Antibody Fv variants against an AlpA family transcriptional regulator

The target was an AlpA family transcriptional regulator from Pseudomonadota: MIKNNSSNFGKLPASGYIRQSQLIPAIVPFSSATLWRKVKKGEFPRPVKLSERITAWDVNSIRAWLESKSARGD

The starting Fv, numbered sequentially along each chain, was: VH: QVQLVESGPGLVQPSQSLSITCTVSGFSIGRTNIHWVRQSPGKGLEWLGVIDAFGDSDYNAAFISRLSITKDNSKSQVFFKMNSLQPNDTAVYYCDRMPFAPGMEDYWGQGTLVTVSA VL: DVLMTQSPLSLPVSLGDQASISCRSSQTFVDADGNTWLEWYLQKPGQSPKLLIYKVSNREYGVPDRFSGSGSGTDFTLKISRVEAEDLGVYYCFQRSVDQDTFGGGTKLEIK

This is the structural model for those sequences.
Amino acid sequence: MIKNNSSNFGKLPASGYIRQSQLIPAIVPFSSATLWRKVKKGEFPRPVKLSERITAWDVNSIRAWLESKSARGD
Amino acid sequence: QVQLVESGPGLVQPSQSLSITCTVSGFSIGRTNIHWVRQSPGKGLEWLGVIDAFGDSDYNAAFISRLSITKDNSKSQVFFKMNSLQPNDTAVYYCDRMPFAPGMEDYWGQGTLVTVSA
Amino acid sequence: DVLMTQSPLSLPVSLGDQASISCRSSQTFVDADGNTWLEWYLQKPGQSPKLLIYKVSNREYGVPDRFSGSGSGTDFTLKISRVEAEDLGVYYCFQRSVDQDTFGGGTKLEIK
């Protein structure tokens, strides 16, 4: 399911960062491997390292990406 | 009742292309991912690729030069095409809704045997 | 790629025995949150594969508690505490944490 009509951007905070466990499956319907293949290919926003052990995504980047997929596809 | 059904040619001559259609019911392929896996006596299960909810595909590196996975959400169909078949491509080919979340059920098609004549 | 190596290739047992199947990876495959997406599948004769265990140790719906998964790093194990006839078939480990998804070579569980 694309949970990405306007109500299905769902549980993204208004700003800040989210980790992979907050991102899949609640925001995007991907496996971990799918997520990282997309990042590697430039087809999903790259995360940042907030610390050596914390990798996270900028919520605004994820929101923009979701909006581009809604415009493209259903 | 989730169901996936593969429909393929059965027999393929060497160097020809293989086309398999996976027809899905009980869920939307616009909301999940469909994987392709094959099984052969020599290699067991082999992951071939995936088409995601958004229509983007990704492939096992060994197959990327000859494999294309596409879909039509309105028909609930996923299309698998592989070129330049050789006898070692003889296998049962599956489409599969692999879980991407804890507790999500997996569903596999019955598989379709494809034999590449020697 | 993360290569998955299973042992043994064939595991003969008597009904009621404990069975233990090993899966080793060529490298760790931990996701950004520290989770390892290691799965175990059973393929019974004449059937499609079915998921038994996800994320190392979690049993899928309807999987009996005689199945347990464990492991960390590059070493993973599936145990069956008391083998029953319906447990016979080929077991595959599978990783989908990073990069392309990869299966192990399979372990055939069969009667002595």
């Amino acid at each position: 399911m694309i949970k990405n009509n306007s109500s299905n951007f769902g549980k993204l905070p208004a700003s800040g960062y989210i980790r992979q466990s907050q991102l899949i499956p609640a925001i995007v319907p991907f496996s971990s491997a799918t997520l990282w293949r997309k990042v590697k290919k430039g087809e999903f926003p790259r995360p940042v390292k907030l610390s050596e052990r914390i990798t996270a995504w900028d919520v605004n980047s994820i929101r923009a990406w979701l909006e581009s997929k809604s415009a493209r596809g259903d | 009742q989730v169901q996936l059904v593969e429909s393929g040619p059965g027999l393929v001559q060497p160097s020809q292309s293989l086309s398999i259609t996976c027809t899905v019911s009980g869920f939307s392929i616009g909301r999940t991912n469909i994987h392709w896996v094959r099984q052969s006596p020599g290699k067991g299960l082999e992951w071939l690729g995936v088409i995601d909810a958004f229509g983007d595909s990704d492939y096992n590196a060994a197959f990327i030069s000859r494999l294309s996975i596409t879909k039509d959400n309105s028909k609930s169909q996923v299309f698998f095409k592989m070129n330049s078949l050789q006898p070692n491509d003889t296998a049962v080919y599956y489409c599969d809704r692999m879980p991407f979340a804890p507790g999500m059920e997996d569903y596999w098609g019955q598989g379709t045997l494809v034999t590449v004549s020697a | 790629d993360v290569l998955m190596t299973q042992s043994p290739l064939s595991l003969p047992v008597s009904l009621g025995d404990q069975a233990s199947i090993s899966c080793r990876s060529s490298q760790t495959f931990v996701d950004a949150d520290g989770n390892t997406w290691l799965e175990w599948y059973l393929q019974k004769p004449g059937q499609s594969p079915k998921l038994l265990i996800y994320k190392v140790s979690n049993r899928e719906y309807g999987v009996p508690d005689r199945f347990s998964g464990s492991g960390s790093g590059t070493d993973f194990t599936l145990k069956i505490s008391r083998v029953e006839a319906e447990d016979l078939g080929v077991y595959y480990c599978f990783q989908r944490s990073v990069d392309q998804d990869t299966f192990g070579g399979g372990t055939k569980l069969e009667i002595k």

All structures and binding outcomes described here were predicted by computation, and none was measured.

The first variant was VH R31E + D52L. VH Arg31 only grazed the target's Ile2 and Pro29, while VH Asp52, in CDR-H2, lay against Phe30 and formed a salt bridge with Lys38. Predicted binding was greatly reduced, and the starting design remained the current lead. The variant could not be placed reliably on the target. Leucine cannot pair with a lysine's charge, which may explain the loss, although the two substitutions were not separated.

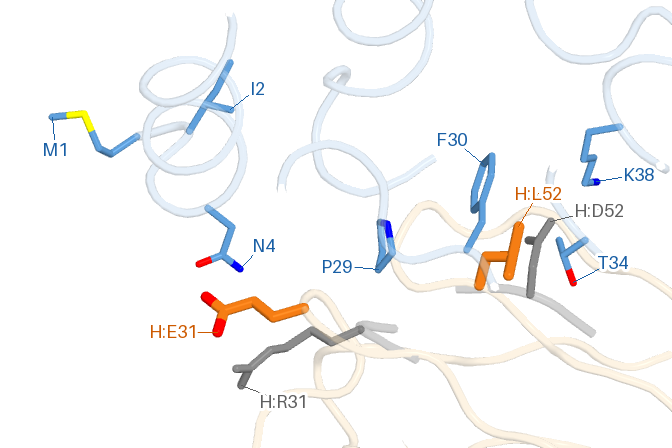
VH R31E + D52L near target Ile2, Pro29, Phe30 and Lys38, with old side chains in gray, new ones in orange and target residues in blue. Only one of the repeated predictions is pictured each time, with dashes for its possible hydrogen bonds; a bond that most other predictions lack is treated as absent in the text.

VH D56P + VL D31G replaced two aspartates. VH Asp56 had formed salt bridges with target Lys38 and Lys69, close to the like-charged Glu43, and VL Asp31 had hydrogen-bonded to target Gln20. The pair sharply reduced predicted binding. No dependable complex emerged; lost polar contacts or altered loop shapes could have been responsible, since proline restricts a backbone and glycine loosens it.

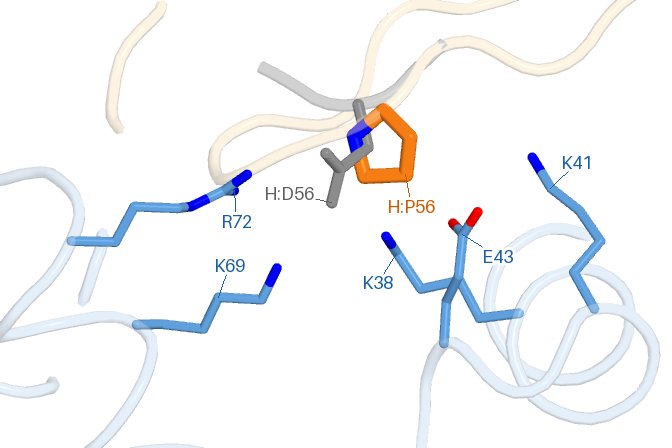
VH D56P overlaid on the earlier design's pose, with target Lys38, Glu43 and Lys69.

VL V98P changed a CDR-L3 valine that made only marginal contact with target Ala33. Predicted binding improved, and this variant became the current lead. The proline rested against target Trp36, and its backbone hydrogen-bonded to Arg37, as did that of VL Ser97. VH Asn33 gained contact with target Phe30 and VL Asp31 with target Ser32, though a few contacts were lost, including VH Trp47 against target Arg37. The ring probably supplied nonpolar surface while holding the loop's carbonyls toward the arginine.

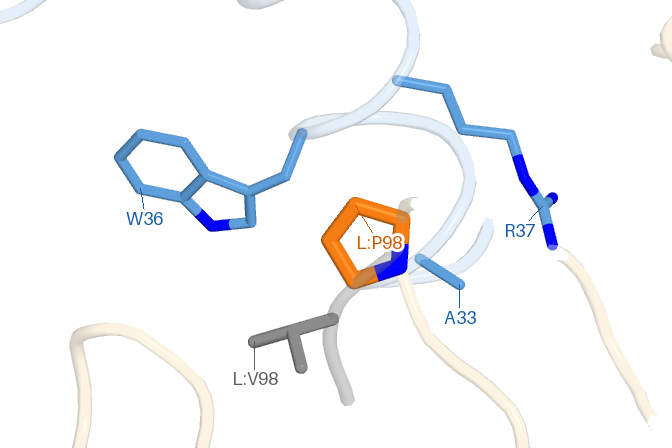
VL V98P beside target Ala33, Trp36 and Arg37.

Next came VH T32H + VL S97T. VH Thr32 had brushed target Pro29, and VL Ser97 had bonded to target Arg37 through its backbone. Predicted binding was improved, so both substitutions joined VL Pro98 in the current lead. VH His32 had no persistent target contact, and VL Thr97 kept the backbone bond. The new contacts appeared in CDR-L1, where VL Phe29 met target Ala33, and VL Asp31 and Ala32 added contacts with target Gln20. This suggested an indirect effect on loop position, attributable to neither substitution alone.

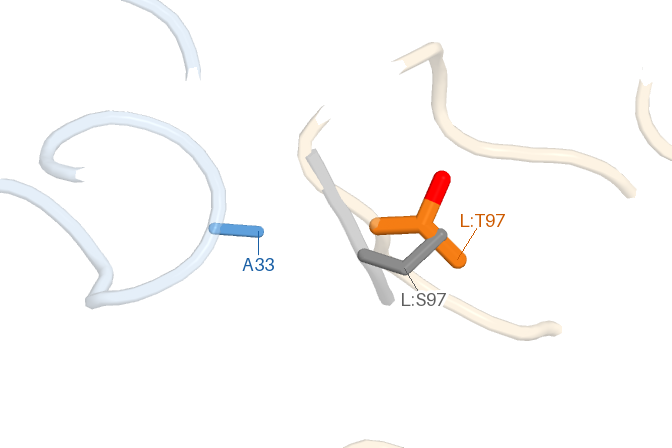
VL S97T beside target Ala33.

VH E105Q neutralized a CDR-H3 glutamate that had no stable contact with the target. Predicted binding was essentially unchanged, and the current lead was kept. The glutamine found no partner either, so this charge seemed to matter little.

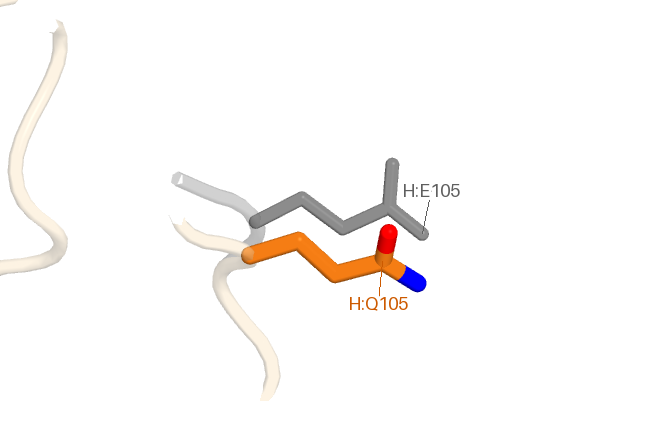
VH E105Q, with no target residue near enough to be drawn.

VH D52G removed a side chain that formed a salt bridge with target Lys38. This substitution alone greatly reduced predicted binding, and the position of the Fv became uncertain. The missing charge pair was a likely cause, possibly compounded by a more flexible CDR-H2.

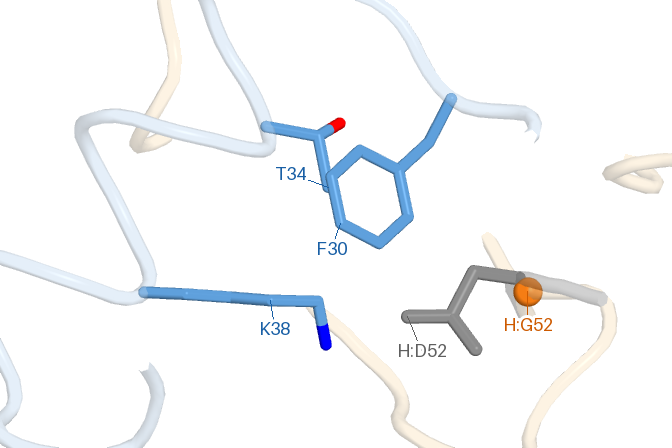
VH D52G overlaid on the earlier design's pose, with target Phe30, Thr34 and Lys38.

In VL F29L + D99Q, the original phenylalanine had rested on target Ala33 and Trp36, and the aspartate had paired with target Lys40. A large reduction in predicted binding followed. VL Leu29 held no lasting contact, VL Gln99 only skimmed target Arg37, and neighboring CDR-L1 residues lost contacts with target Gln20 and Ser32. The loss of the aromatic ring, the salt bridge or both could account for the result.

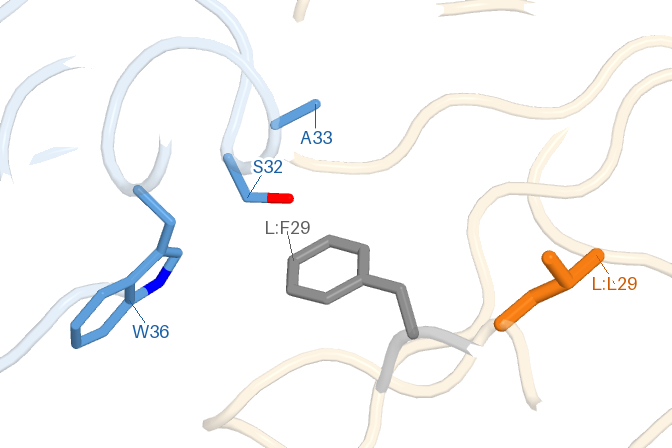
VL F29L near target Ser32, Ala33 and Trp36.

VH N33D + VL P98R introduced a charge on each chain. VH Asn33 had hydrogen-bonded to the backbone of target Pro29 and touched Phe30, while VL Pro98 had engaged target Trp36 and Arg37. Predicted binding was strongly reduced. VH Asp33 stayed against target Phe30 but bonded to Thr34 in place of Pro29, and VL Arg98 kept the contact with target Trp36 without the backbone bond to Arg37. Aspartate lacks asparagine's hydrogen-bond donor and arginine lacks proline's rigidity, so either may have contributed.

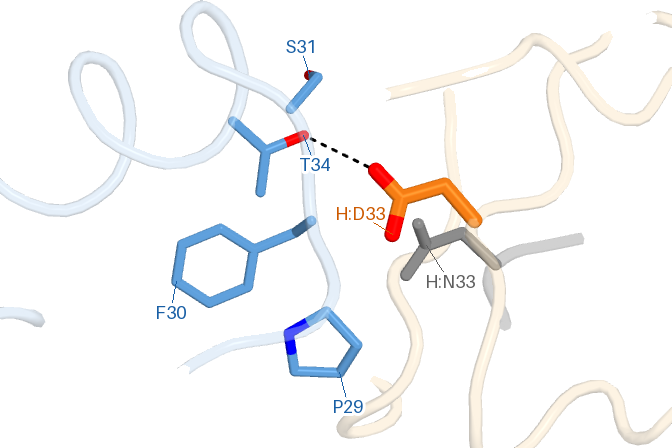
VH N33D among target Pro29, Phe30, Ser31 and Thr34.

VH F100L + VL D99N altered the CDR-H3 phenylalanine covering target Pro25, Pro29, Phe30 and Ser31, along with the aspartate paired with target Lys40. The combination reduced predicted binding by a wide margin. VH Leu100 reached the same residues as before, while VL Asn99 made a hydrogen bond in place of the salt bridge. VH Asp58 also lost its salt bridge to target Arg37. Neutralizing VL Asp99 was again a plausible cause, but the smaller leucine may have fitted less closely too.

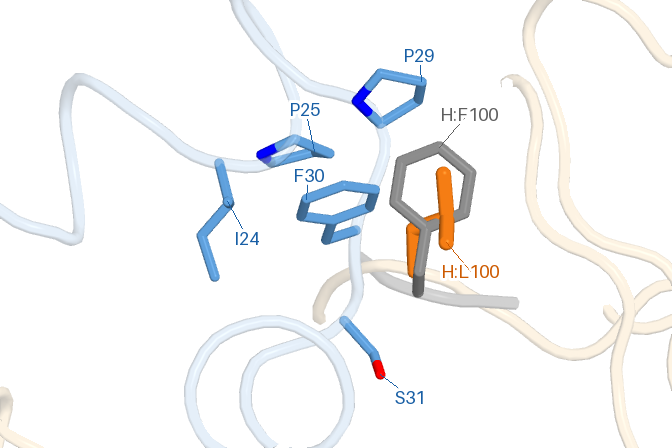
VH F100L with target Pro25, Pro29, Phe30 and Ser31.

In VH V50A + D58Y, the valine had lightly touched target Arg37, and the aspartate had formed salt bridges with target Arg37 and Lys41 while sitting near Glu43. Predicted binding was much reduced. VH Ala50 made no consistent contact. VH Tyr58 lay along target Arg37 and hydrogen-bonded to Lys38 and Glu43, but these neutral interactions apparently did not make up for the salt bridges. A cost from shortening the valine could not be excluded.

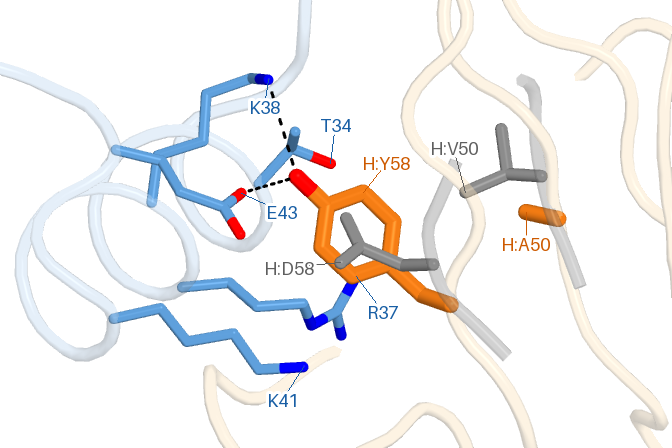
VH V50A + D58Y near target Arg37, Lys38, Lys41 and Glu43.

VH D52F put an aromatic ring in place of the aspartate paired with target Lys38. The reduction in predicted binding was large. The ring made contact with target Phe30, Thr34 and Lys38, but the salt bridge was gone, as was the one between VH Asp56 and target Lys69. Together with the glycine result, this suggested that the position needed a small acidic side chain more than extra bulk.

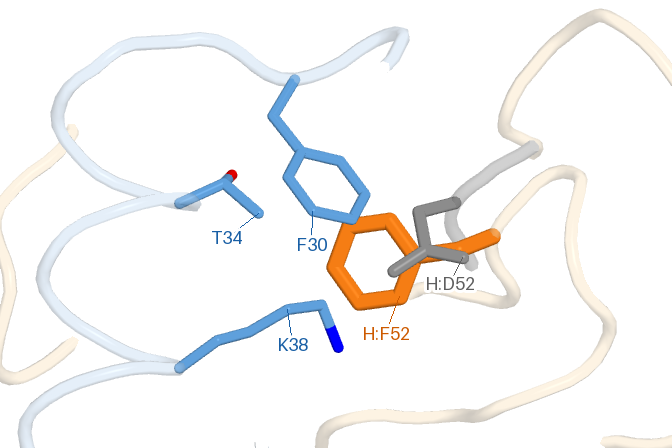
VH D52F beside target Phe30, Thr34 and Lys38.

VH F54M + VL T97S restored the original CDR-L3 serine and replaced a phenylalanine nestled among target Val28, Pro29, Phe30, Trp65, Leu66 and Lys69. VL Thr97 had bonded to target Arg37 through its backbone. Predicted binding was reduced. The serine kept that bond, but VH Met54 did not reach target Val28 or Leu66, and VH Asp56 and Asp58 lost their salt bridges to target Lys69 and Arg37, respectively. Flexible methionine may have filled this largely nonpolar patch less well, though the reversion could share the responsibility.

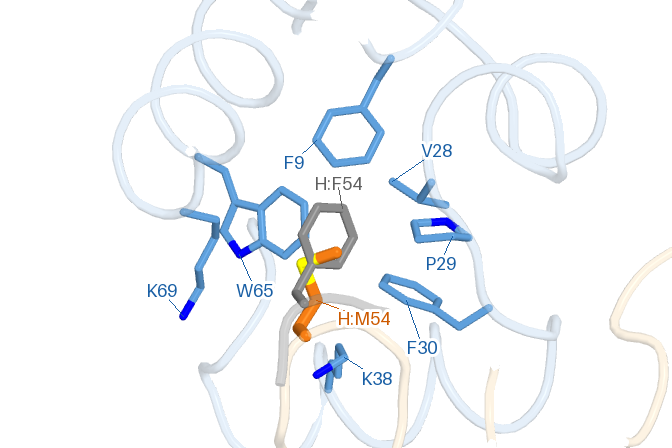
VH F54M among target Val28, Pro29, Phe30, Trp65 and Lys69.

VH D52T + D56K replaced both aspartates paired with target Lys38, the second of which also reached Lys69. Predicted binding was sharply reduced, and no trustworthy arrangement of the complex was obtained. Removing both acids while adding a positive charge opposite the target's lysines probably turned attraction into repulsion.

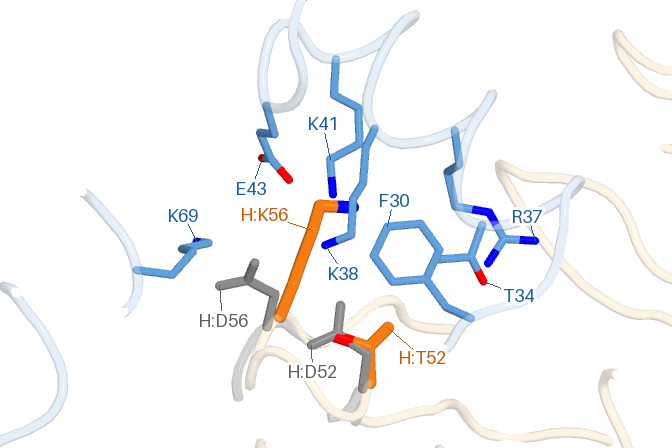
VH D52T + D56K overlaid on the earlier design's pose, with target Lys38, Lys41, Glu43 and Lys69.

VL D31N + R96K changed an aspartate that hydrogen-bonded to target Gln20 and Ser32 and an arginine that just reached target Ser31 and Ala33. Together they greatly reduced predicted binding. VL Asn31 kept only the bond to target Ser32, VL Lys96 grazed target Ala33, and VL Ala32 lost its hold on target Gln20. Since the arginine had made so little contact, disruption around that glutamine was the likelier cause, though an indirect role for the arginine remained possible.

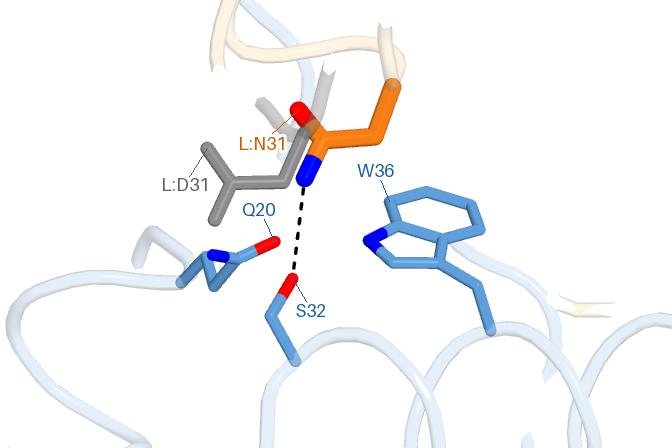
VL D31N near target Gln20, Ser32 and Trp36.

VL D31E lengthened that same partner of target Gln20 and Ser32 while keeping its charge. This reduced predicted binding. The glutamate still hydrogen-bonded to both, but VL Ala32 and Asp33 lost their own hydrogen bonds to target Gln20. The extra methylene may have nudged the rest of the loop out of place.

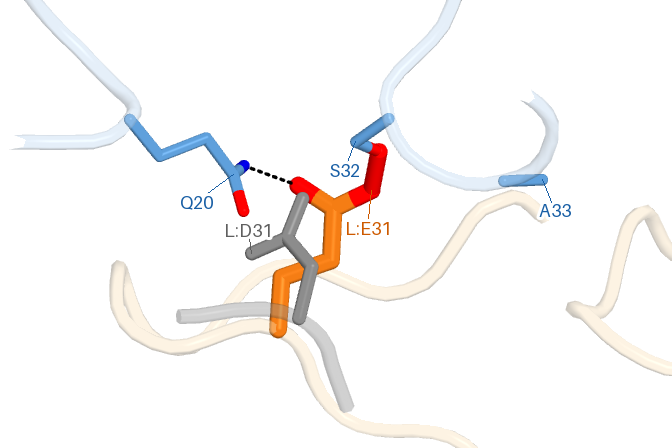
VL D31E near target Gln20, Ser32 and Ala33.

In VL F29H + A32Y, the phenylalanine had contacted target Ala33 and Trp36, and the alanine had sat against target Gln20, bonding to it through the backbone. Predicted binding was reduced. VL His29 had no sustained contact, and VL Tyr32 lay against target Trp36 and Thr55 instead of Gln20. The tyrosine's new contacts seemingly did not offset what was lost at the two positions.

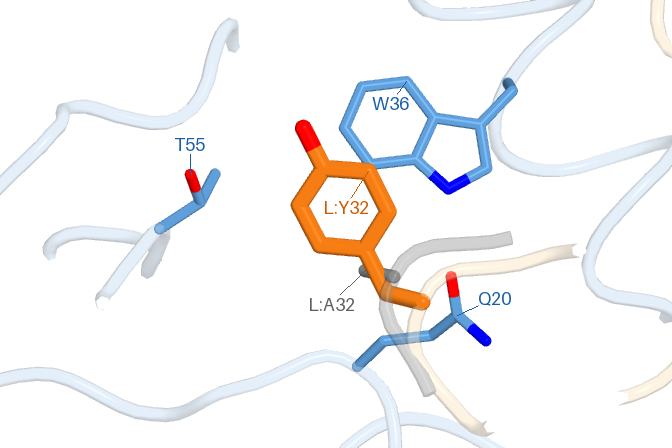
VL A32Y with target Gln20, Trp36 and Thr55.

The best design overall carried VH T32H + VL S97T + VL V98P. Its predicted binding was greatly improved over the start, and its interface was modelled with moderate confidence. Its sequence was: VH: QVQLVESGPGLVQPSQSLSITCTVSGFSIGRHNIHWVRQSPGKGLEWLGVIDAFGDSDYNAAFISRLSITKDNSKSQVFFKMNSLQPNDTAVYYCDRMPFAPGMEDYWGQGTLVTVSA VL: DVLMTQSPLSLPVSLGDQASISCRSSQTFVDADGNTWLEWYLQKPGQSPKLLIYKVSNREYGVPDRFSGSGSGTDFTLKISRVEAEDLGVYYCFQRTPDQDTFGGGTKLEIK

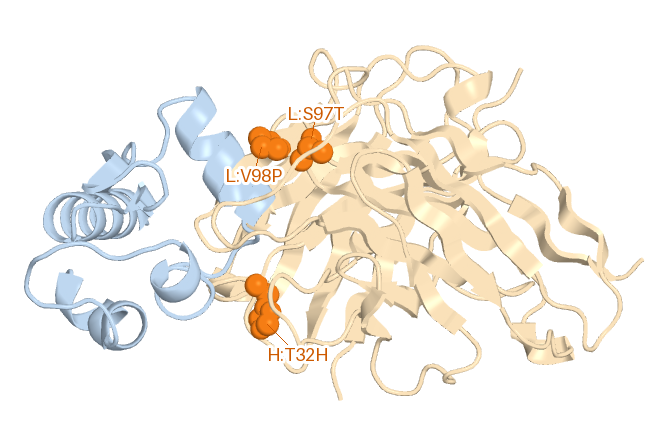
The whole final complex, with the target in pale blue, the Fv in pale orange and the side chains that differ from the start as orange spheres.

Overall, the predictions favored acidic side chains facing the target's basic surface. The clearest case was VH Asp52 opposite target Lys38. Paired substitutions also pointed to VH Asp56 opposite target Lys38 and Lys69, VH Asp58 opposite target Arg37 and Lys41, and VL Asp99 opposite target Lys40. The favored design kept phenylalanines on the nonpolar patches, with VH Phe54 and Phe100 around target Pro29 and Phe30 and VL Phe29 on target Ala33 and Trp36. It also kept a hydrogen-bond donor, VH Asn33, facing the backbone of target Pro29, although neither this residue nor the rings were changed alone.

In VL, the predictions favored Pro98 against target Trp36, with its backbone and that of VL Thr97 bonded to target Arg37, and the short VL Asp31 and Ala32 beside target Gln20. VH His32 and VL Thr97 were favored as a pair. The changes to avoid, on these predictions, were neutralizing or reversing the interface acids, trading them for bulky rings, replacing the contacting phenylalanines, and lengthening the CDR-L1 side chains next to target Gln20.